Researcher: A tyrosine, flanked by a glutamate and an isoleucine, marks the strand where this 65-residue minibinder meets its target, an Imm43 family immunity protein from Clostridium.

The target sequence is MNYFTLQYDMKKYERNGVMAYHSELYGIGMHDIIRGNHLYNWDKRITFNYTPDNGSEITDYICNDFRWLIVSNKFREAFENAHMTGIQYLPLSIINKETGIALGEYYVANICNLIEAVDMGQSEYIELMPGKYVFASFAVKEDKINSFDIFRLKEYNVSILLSEKFKNIIKINKLTGFNFTKVKVV

The starting binder is MKVEFRFHFAGQDISVSLDASEYDDEFIDELLEKVRAVAEETGSLNEAQLERLLAFIRRELTALR

Predicted starting complex, target first:
């Protein structure tokens, strides 16, 4: 079965896509979104800002300085209609700094599946300190991931992995801003 | 303070230690030299694999500055 890592589509949107920068966070830290935990202290007044001169094309995945998976309501509806589990949708505002007007409905997609699945022997990495890895490449164990459609890796929790089913829902619904890289599965 | 860097690349383990004062270009160059020396001493990586490892180290440590 095929699995993919998820990135923002830099090739298509680097110059023209909206790029959001954090503003008011109301006590939420950048790394609270990558730990696999359901959040109970989220404040919907959380804001990011953008400047249209730096990019004004609106996408379903909004590029941002925290590398959070910030998604449109179209994304949310597509995956809720598909009965997809493992995502907590956390509302926020993305404000045009010049006009004060918010983009439509946007959410942080907080992924609540954190799975220990990396095959370290078949991966290439630096261990910067005990238990802290940066990967040049990684392989994942199929038997650890085969029941999940979207998840993070415990060994490398900045990475978001998707099943082919998840990727196909993005493509069928023509959701914009997503890039996929096939993952080595063992 | 000495910091140990461990690398797993092309199925091989490489470990080096350096004094970590600043992550400047001099530190990165010293790290790359030590990794090359260890890899060459052990004969564990071919030239292409070694160059790929060194490029990866430079990229990641430059991003940390």
């Amino acid at each position: 079965m095929n699995y993919f890592t998820l990135q923002y589509d830099m090739k298509k949107y680097e110059r023209n896509g909206v790029m959001a920068y954090h503003s008011e966070l109301y006590g939420i830290g950048m790394h609270d979104i990558i730990r696999g935990n359901h959040l109970y202290n989220w404040d919907k007044r959380i804001t990011f800002n953008y400047t249209p001169d730096n990019g004004s094309e609106i996408t379903d995945y909004i590029c941002n300085d925290f590398r959070w998976l910030i998604v449109s309501n179209k994304f949310r509806e597509a995956f809720e209609n598909a009965h997809m589990t493992g995502i907590q949708y956390l509302p926020l505002s993305i404000i045009n700094k010049e006009t004060g007007i918010a983009l439509g409905e946007y959410y942080v997609a907080n992924i609540c599946n954190l799975i220990e699945a990396v095959d370290m022997g078949q991966s290439e990495y630096i261990e910067l300190m005990p238990g802290k890895y940066v990967f040049a490449s990684f392989a994942v164990k199929e038997d650890k991931i085969n029941s999940f459609d979207i998840f993070r890796l415990k060994e490398y929790n900045v990475s978001i992995l998707l099943s082919e089913k998840f990727k196909n829902i993005i493509k069928i619904n023509k959701l914009t801003g997503f890039n996929f890289t096939k993952v080595k599965v063992v | 303070m000495k910091v140990e860097f461990r690398f797993h690349f092309a199925g091989q383990d490489i470990s080096v230690s350096l004094d970590a004062s600043e992550y400047d270009d001099e530190f990165i160059d010293e790290l790359l030299e030590k990794v090359r020396a260890v890899a060459e001493e052990t004969g564990s990586l071919n030239e292409a694999q070694l160059e790929r490892l060194l490029a990866f180290i430079r990229r990641e440590l430059t991003a940390l500055r």

How do they fit together?

Modeller: Every structure and outcome here is predicted, and none is measured. Residues numbered above 65 are the target's. The binder's first strand pairs with the target strand through backbone hydrogen bonds, R6 to E127 and H8 to that tyrosine, Y125. F7 lies against I126, and F9 against E124 and A136. From the second helix, F56 and E60 also reach the target, and R52 forms a salt bridge with E124.

Researcher: Suppose F56Y and E60R are present. Does this become a poorer binder?

Modeller: Yes, far poorer in the prediction. F56 nestles among Y125, I126, V134, F135 and A136, while E60 touches I126 and V134. The variant has no reliable bound arrangement. Burying a hydroxyl in this greasy patch may be costly, but the charge reversal could matter too.

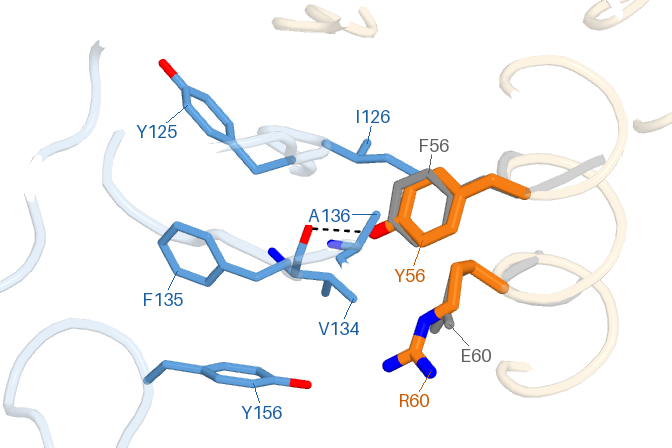
F56Y and E60R near target Y125, I126 and V134 to A136, with old side chains gray, new ones orange and target residues blue. In every panel, a dashed line is a polar contact in that particular model; the discussion ignores those that don't recur across predictions.

Researcher: How would you tag F7Y with L61E: better, worse or tie?

Modeller: Worse, as modelled. Y7 still meets I126, while E61 on the helix loses leucine's faint touch on L128. Both mutations add polarity where nonpolar side chains may fit better.

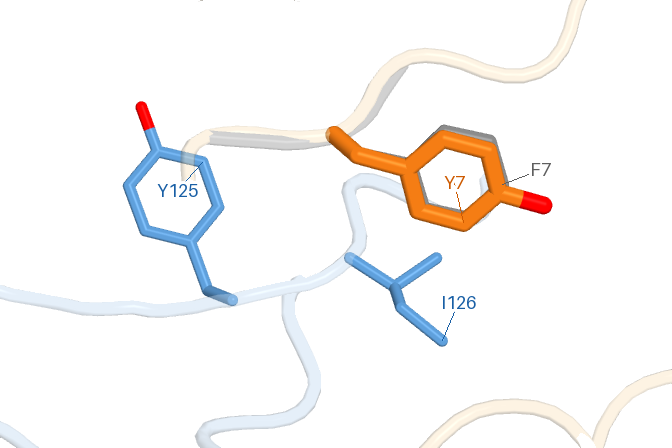
F7Y beside target Y125 and I126.

Researcher: Would ordering F9L with F56I give me a better binder?

Modeller: No, a predicted equivalent, so the parent sequence stays. L9 keeps only E124, and I56 only V134. The binder shifts, losing the R52 salt bridge and E60's contact with I126. Meanwhile F5 reaches I126, S44 hydrogen-bonds to E124 and L45 meets A136, which may compensate.

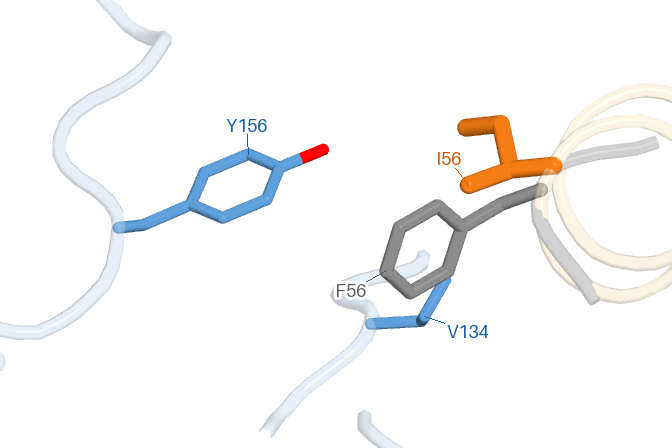
F56I near target V134 and Y156, with the old binder laid onto the new pose.

Researcher: Does binding get worse or better with R6W and F7Y?

Modeller: Far worse is the prediction. In the parent sequence R6 adds a salt bridge to its backbone pairing with E127, and F7 covers I126. The variant cannot be placed with confidence, perhaps partly because tryptophan offers E127 no countercharge.

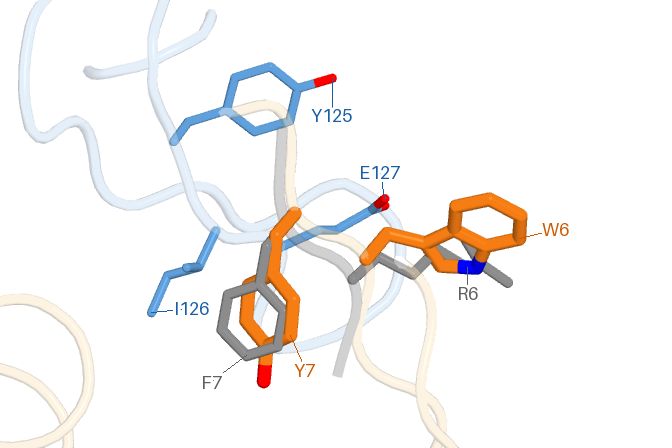
R6W and F7Y along target Y125, I126 and E127.

Researcher: If we make F56H and E60K, do we lose affinity?

Modeller: Yes, predicted affinity falls steeply. Their old packing around I126 and V134 gives way to an uncertain placement. Histidine, like tyrosine, may be too polar here, though again position 60 changes charge alongside it.

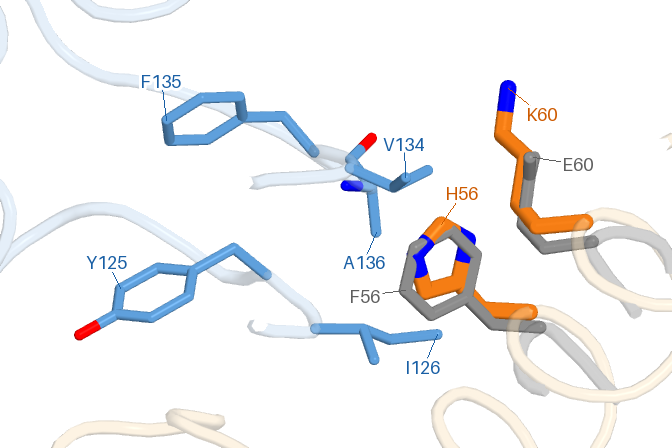
F56H and E60K facing target Y125, I126 and V134 to A136.

Researcher: Suppose we introduce F9M and A10L. Is the binder poorer?

Modeller: Yes, it is expected to be much poorer, with no trustworthy docking. F9's ring against E124 and A136 is gone, and leucine might crowd the loop where A10's backbone hydrogen-bonds to E124.

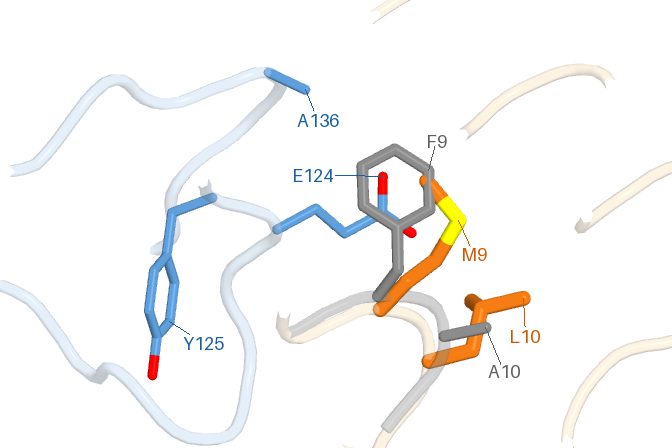
F9M and A10L near target E124, Y125 and A136.

Researcher: Better, worse or tie for V3Q with L64M?

Modeller: Better, as computed, and both enter the parent sequence. On the strand, Q3 grazes L128, whereas valine has no lasting contact. On the helix, M64 settles against L128, which leucine only brushes, although E60 lets go of I126. Methionine's flexible reach may suit that nonpolar side chain, but this round cannot divide the credit.

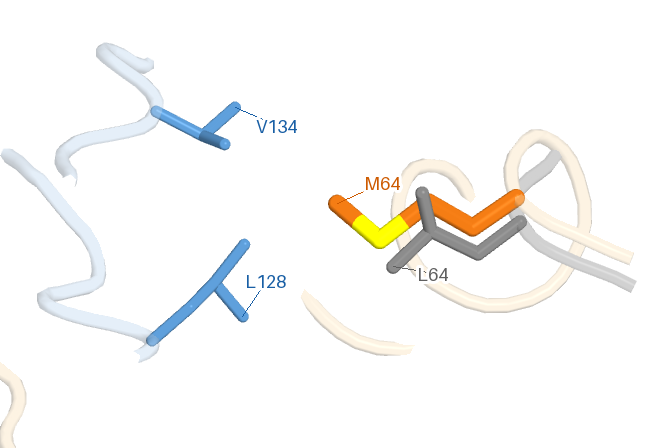
L64M near target L128 and V134.

Researcher: Would F9L with M64R give me a better binder than I have now?

Modeller: No, a far worse one by prediction. L9 keeps E124 but loses A136, and A10's hydrogen bond to E124 disappears. R64 still rests on L128, but brings a charge to a nonpolar contact. Either change could contribute.

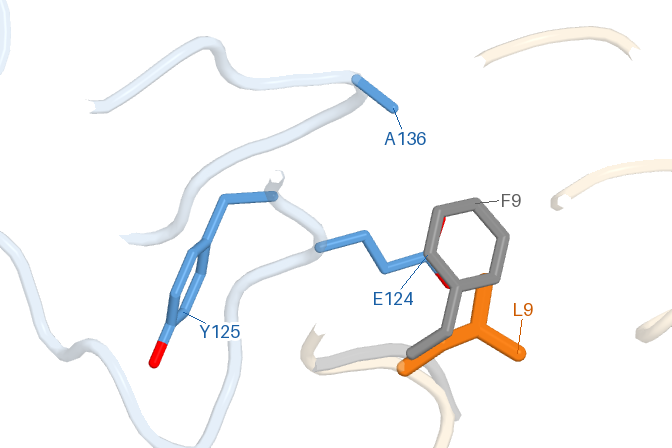
F9L beside target E124, Y125 and A136.

Researcher: Which way does binding go with F9W and I57V?

Modeller: It is predicted to improve, and the parent sequence takes both. W9 touches E124 and A136 as phenylalanine does, and V57 on the helix skims I126 as isoleucine does. F56 loses Y125. The larger ring may cover its partners more fully, but the contacts alone don't explain the gain.

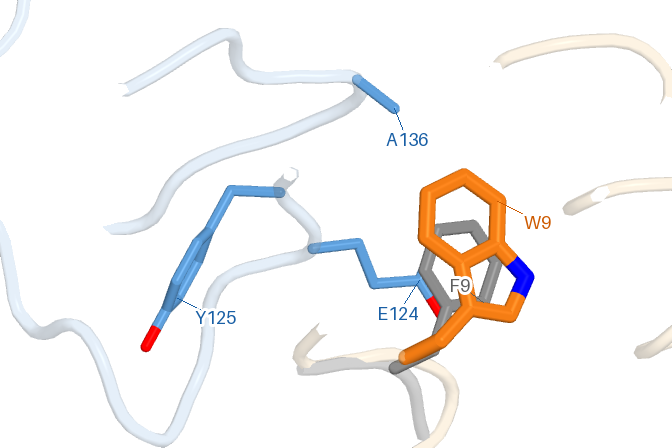
F9W beside target E124, Y125 and A136.

Researcher: Do E4F and R52H cost us affinity?

Modeller: Yes, modelled affinity falls. Strand position 4 stays at the fringe of E127 and L128. H52 gives up arginine's salt bridge to E124, plausibly because histidine is shorter and mostly neutral. A hydrogen bond that Q3 now makes to L128's backbone in the parent sequence also goes.

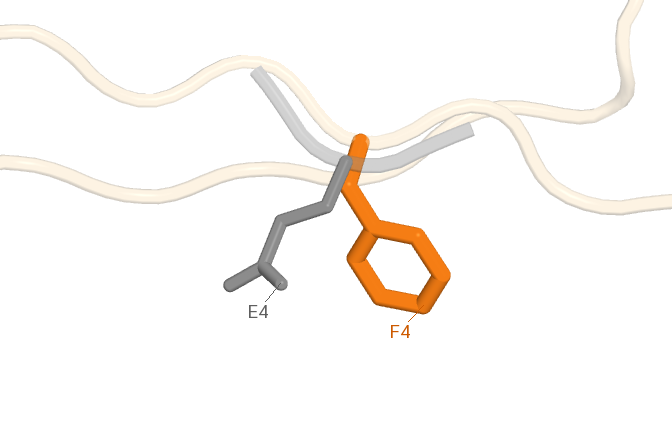
E4F, with no target residue near enough to draw.

Researcher: Suppose E4D and F7I are present. Is this a poorer binder?

Modeller: No, a better one in the prediction, and both carry forward. D4 remains peripheral, I7 retains I126, and F5 now reaches I126 as well. Isoleucine favors strands, and its smaller size may make room for F5, though D4 could also contribute.

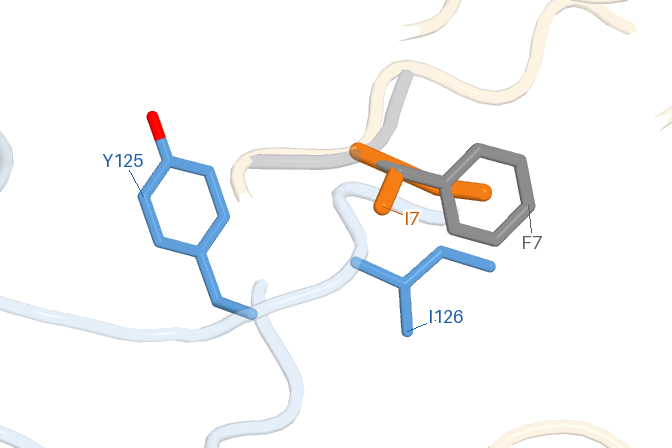
F7I beside target Y125 and I126.

Researcher: Which tag fits Q3L with L61K: better, worse or tie?

Modeller: Worse, by prediction. Leucine's side chain cannot replace Q3's hydrogen bond to the L128 backbone, K61 loses a light touch on L128, and V57 no longer sits against I126. As with L61E, a charge at position 61 may unsettle the helix's packing.

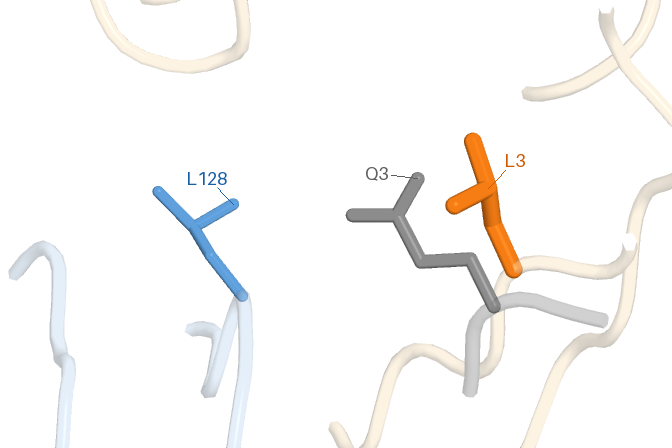
Q3L near target L128.

Researcher: Would ordering I7S with F56L get me a better binder?

Modeller: No, it is modelled as far worse. S7 still meets I126, but L56 keeps only I126, abandoning V134, F135 and A136. New contacts from W9 to Y125, E60 to I126 and L61 to L128 apparently cannot offset the smaller side chains and the loss of Q3's hydrogen bond.

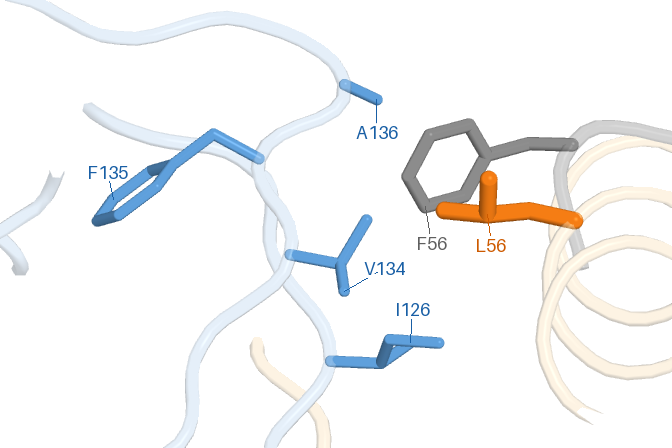
F56L facing target I126, V134, F135 and A136.

Researcher: Is binding worse or better with H8M and F56Y?

Modeller: Much worse, as computed, with no dependable bound position. In the parent sequence H8 lies against G121 and Y125 and hydrogen-bonds to both backbones, while F56 fills the nonpolar patch. Losing histidine's polar ring, burying tyrosine's hydroxyl, or both may be responsible.

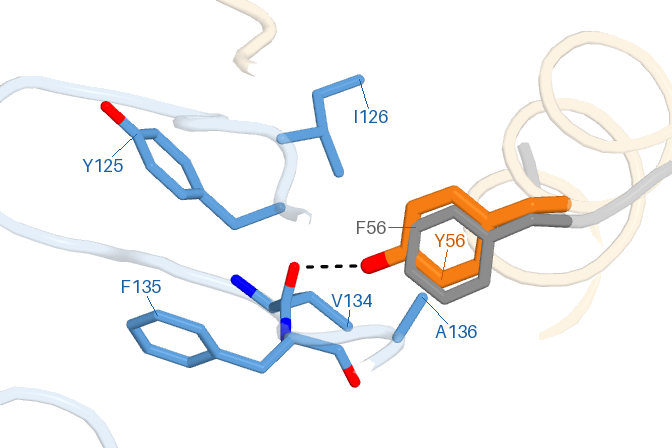
F56Y facing target Y125, I126 and V134 to A136.

Researcher: If we make F5A and W9F, do we lose affinity?

Modeller: Yes, expected affinity drops sharply. F5 covers I126 and L128, whereas alanine merely grazes E127 and L128. F9 keeps E124 but loses A136. Shrinking both side chains probably thins the packing along the strand.

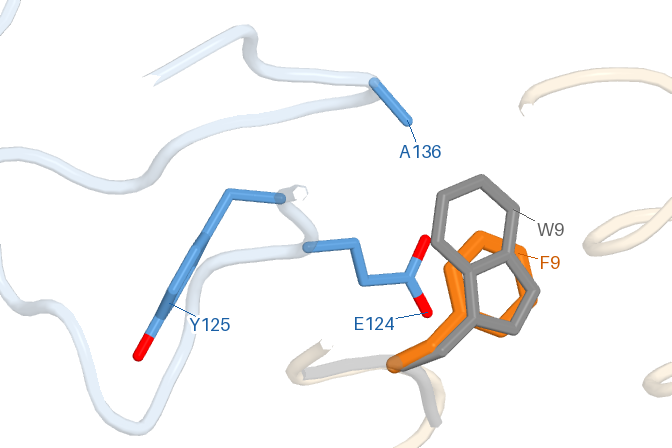
W9F beside target E124, Y125 and A136.

Researcher: Suppose we have F56I and E60W. Does the binder become poorer?

Modeller: Yes, far poorer as modelled. I56 retains only A136, while W60 spreads from V134 onto I126, F135 and A136. Covering the same residues from another helix position seems no substitute for F56's fit.

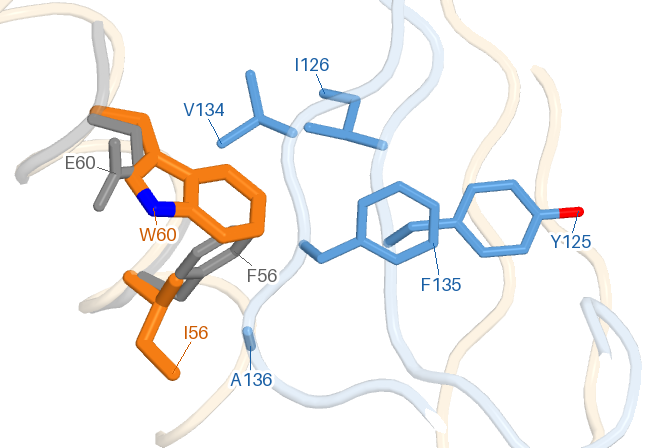
E60W and F56I near target Y125, I126 and V134 to A136.

Researcher: Would D4G with E60G be a better binder to order?

Modeller: No, it is predicted to be far worse. G4 remains marginal to E127 and L128, and G60 loses V134. That hardly explains so large a drop; glycine's flexibility may destabilize the strand and helix themselves.

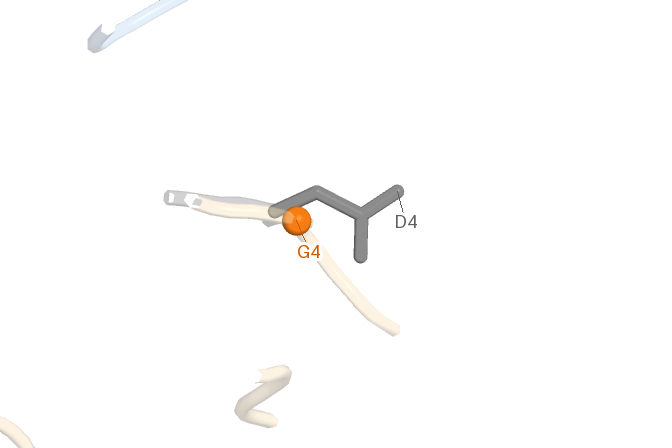
D4G, with no target residue near enough to draw.

Researcher: Does binding get worse or better with F5W and W9R?

Modeller: Far worse, according to the prediction. With F5's packing on I126 and L128 and W9's on E124 and A136 both altered, no convincing complex emerges. Tryptophan may be too bulky at position 5, and arginine may suit A136 poorly despite the acidic E124 nearby.

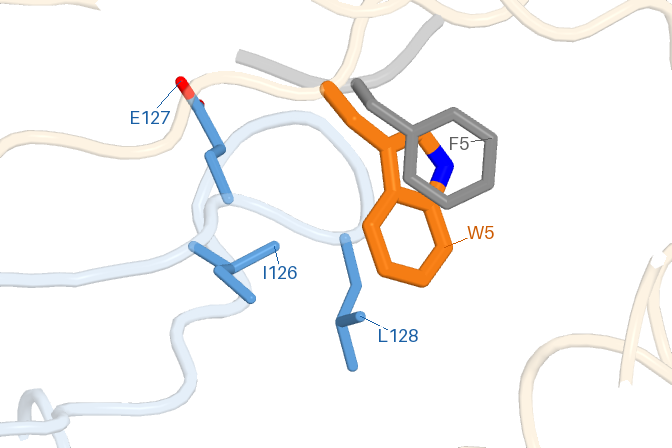
F5W along target I126, E127 and L128.

Researcher: Which design comes out best overall?

Modeller: The one carrying V3Q, E4D, F7I, F9W, I57V and L64M, predicted to be far better than the start, with a confidently modelled interface.

Its sequence is MKQDFRIHWAGQDISVSLDASEYDDEFIDELLEKVRAVAEETGSLNEAQLERLLAFVRRELTAMR

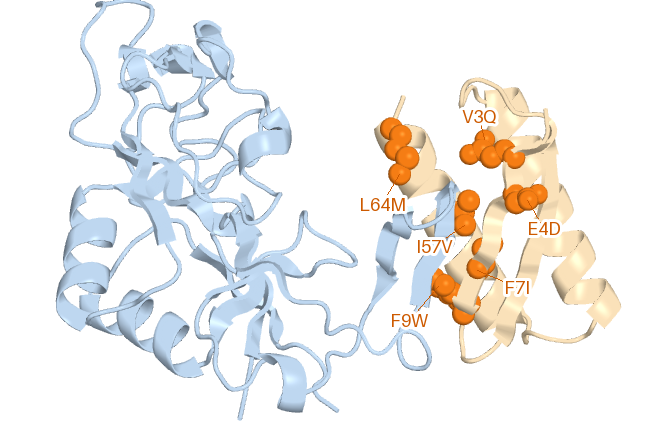
The final complex, with the target pale blue, the binder pale orange and side chains that differ from the start as orange spheres.

Researcher: So what does this target want from a binder?

Modeller: The predictions favor a strand paired with the target's through R6 and H8, with further hydrogen bonds from Q3 to L128 and from A10's backbone to E124. Around it they favor nonpolar packing: F5, I7 and V57 on I126, a large aromatic at position 9 over E124 and A136, and methionine at 64 on L128. Phenylalanine at 56 spans I126 and V134 to A136, with E60 beside it on V134; the only replacement of F56 that ties comes with a shifted binder.

They disfavor polar rings at 56, charges at 9, 61 or 64, very small side chains at 5 and 7, and glycine within the strand and helix. Because the mutations come in pairs, each of these single-position preferences is an inference.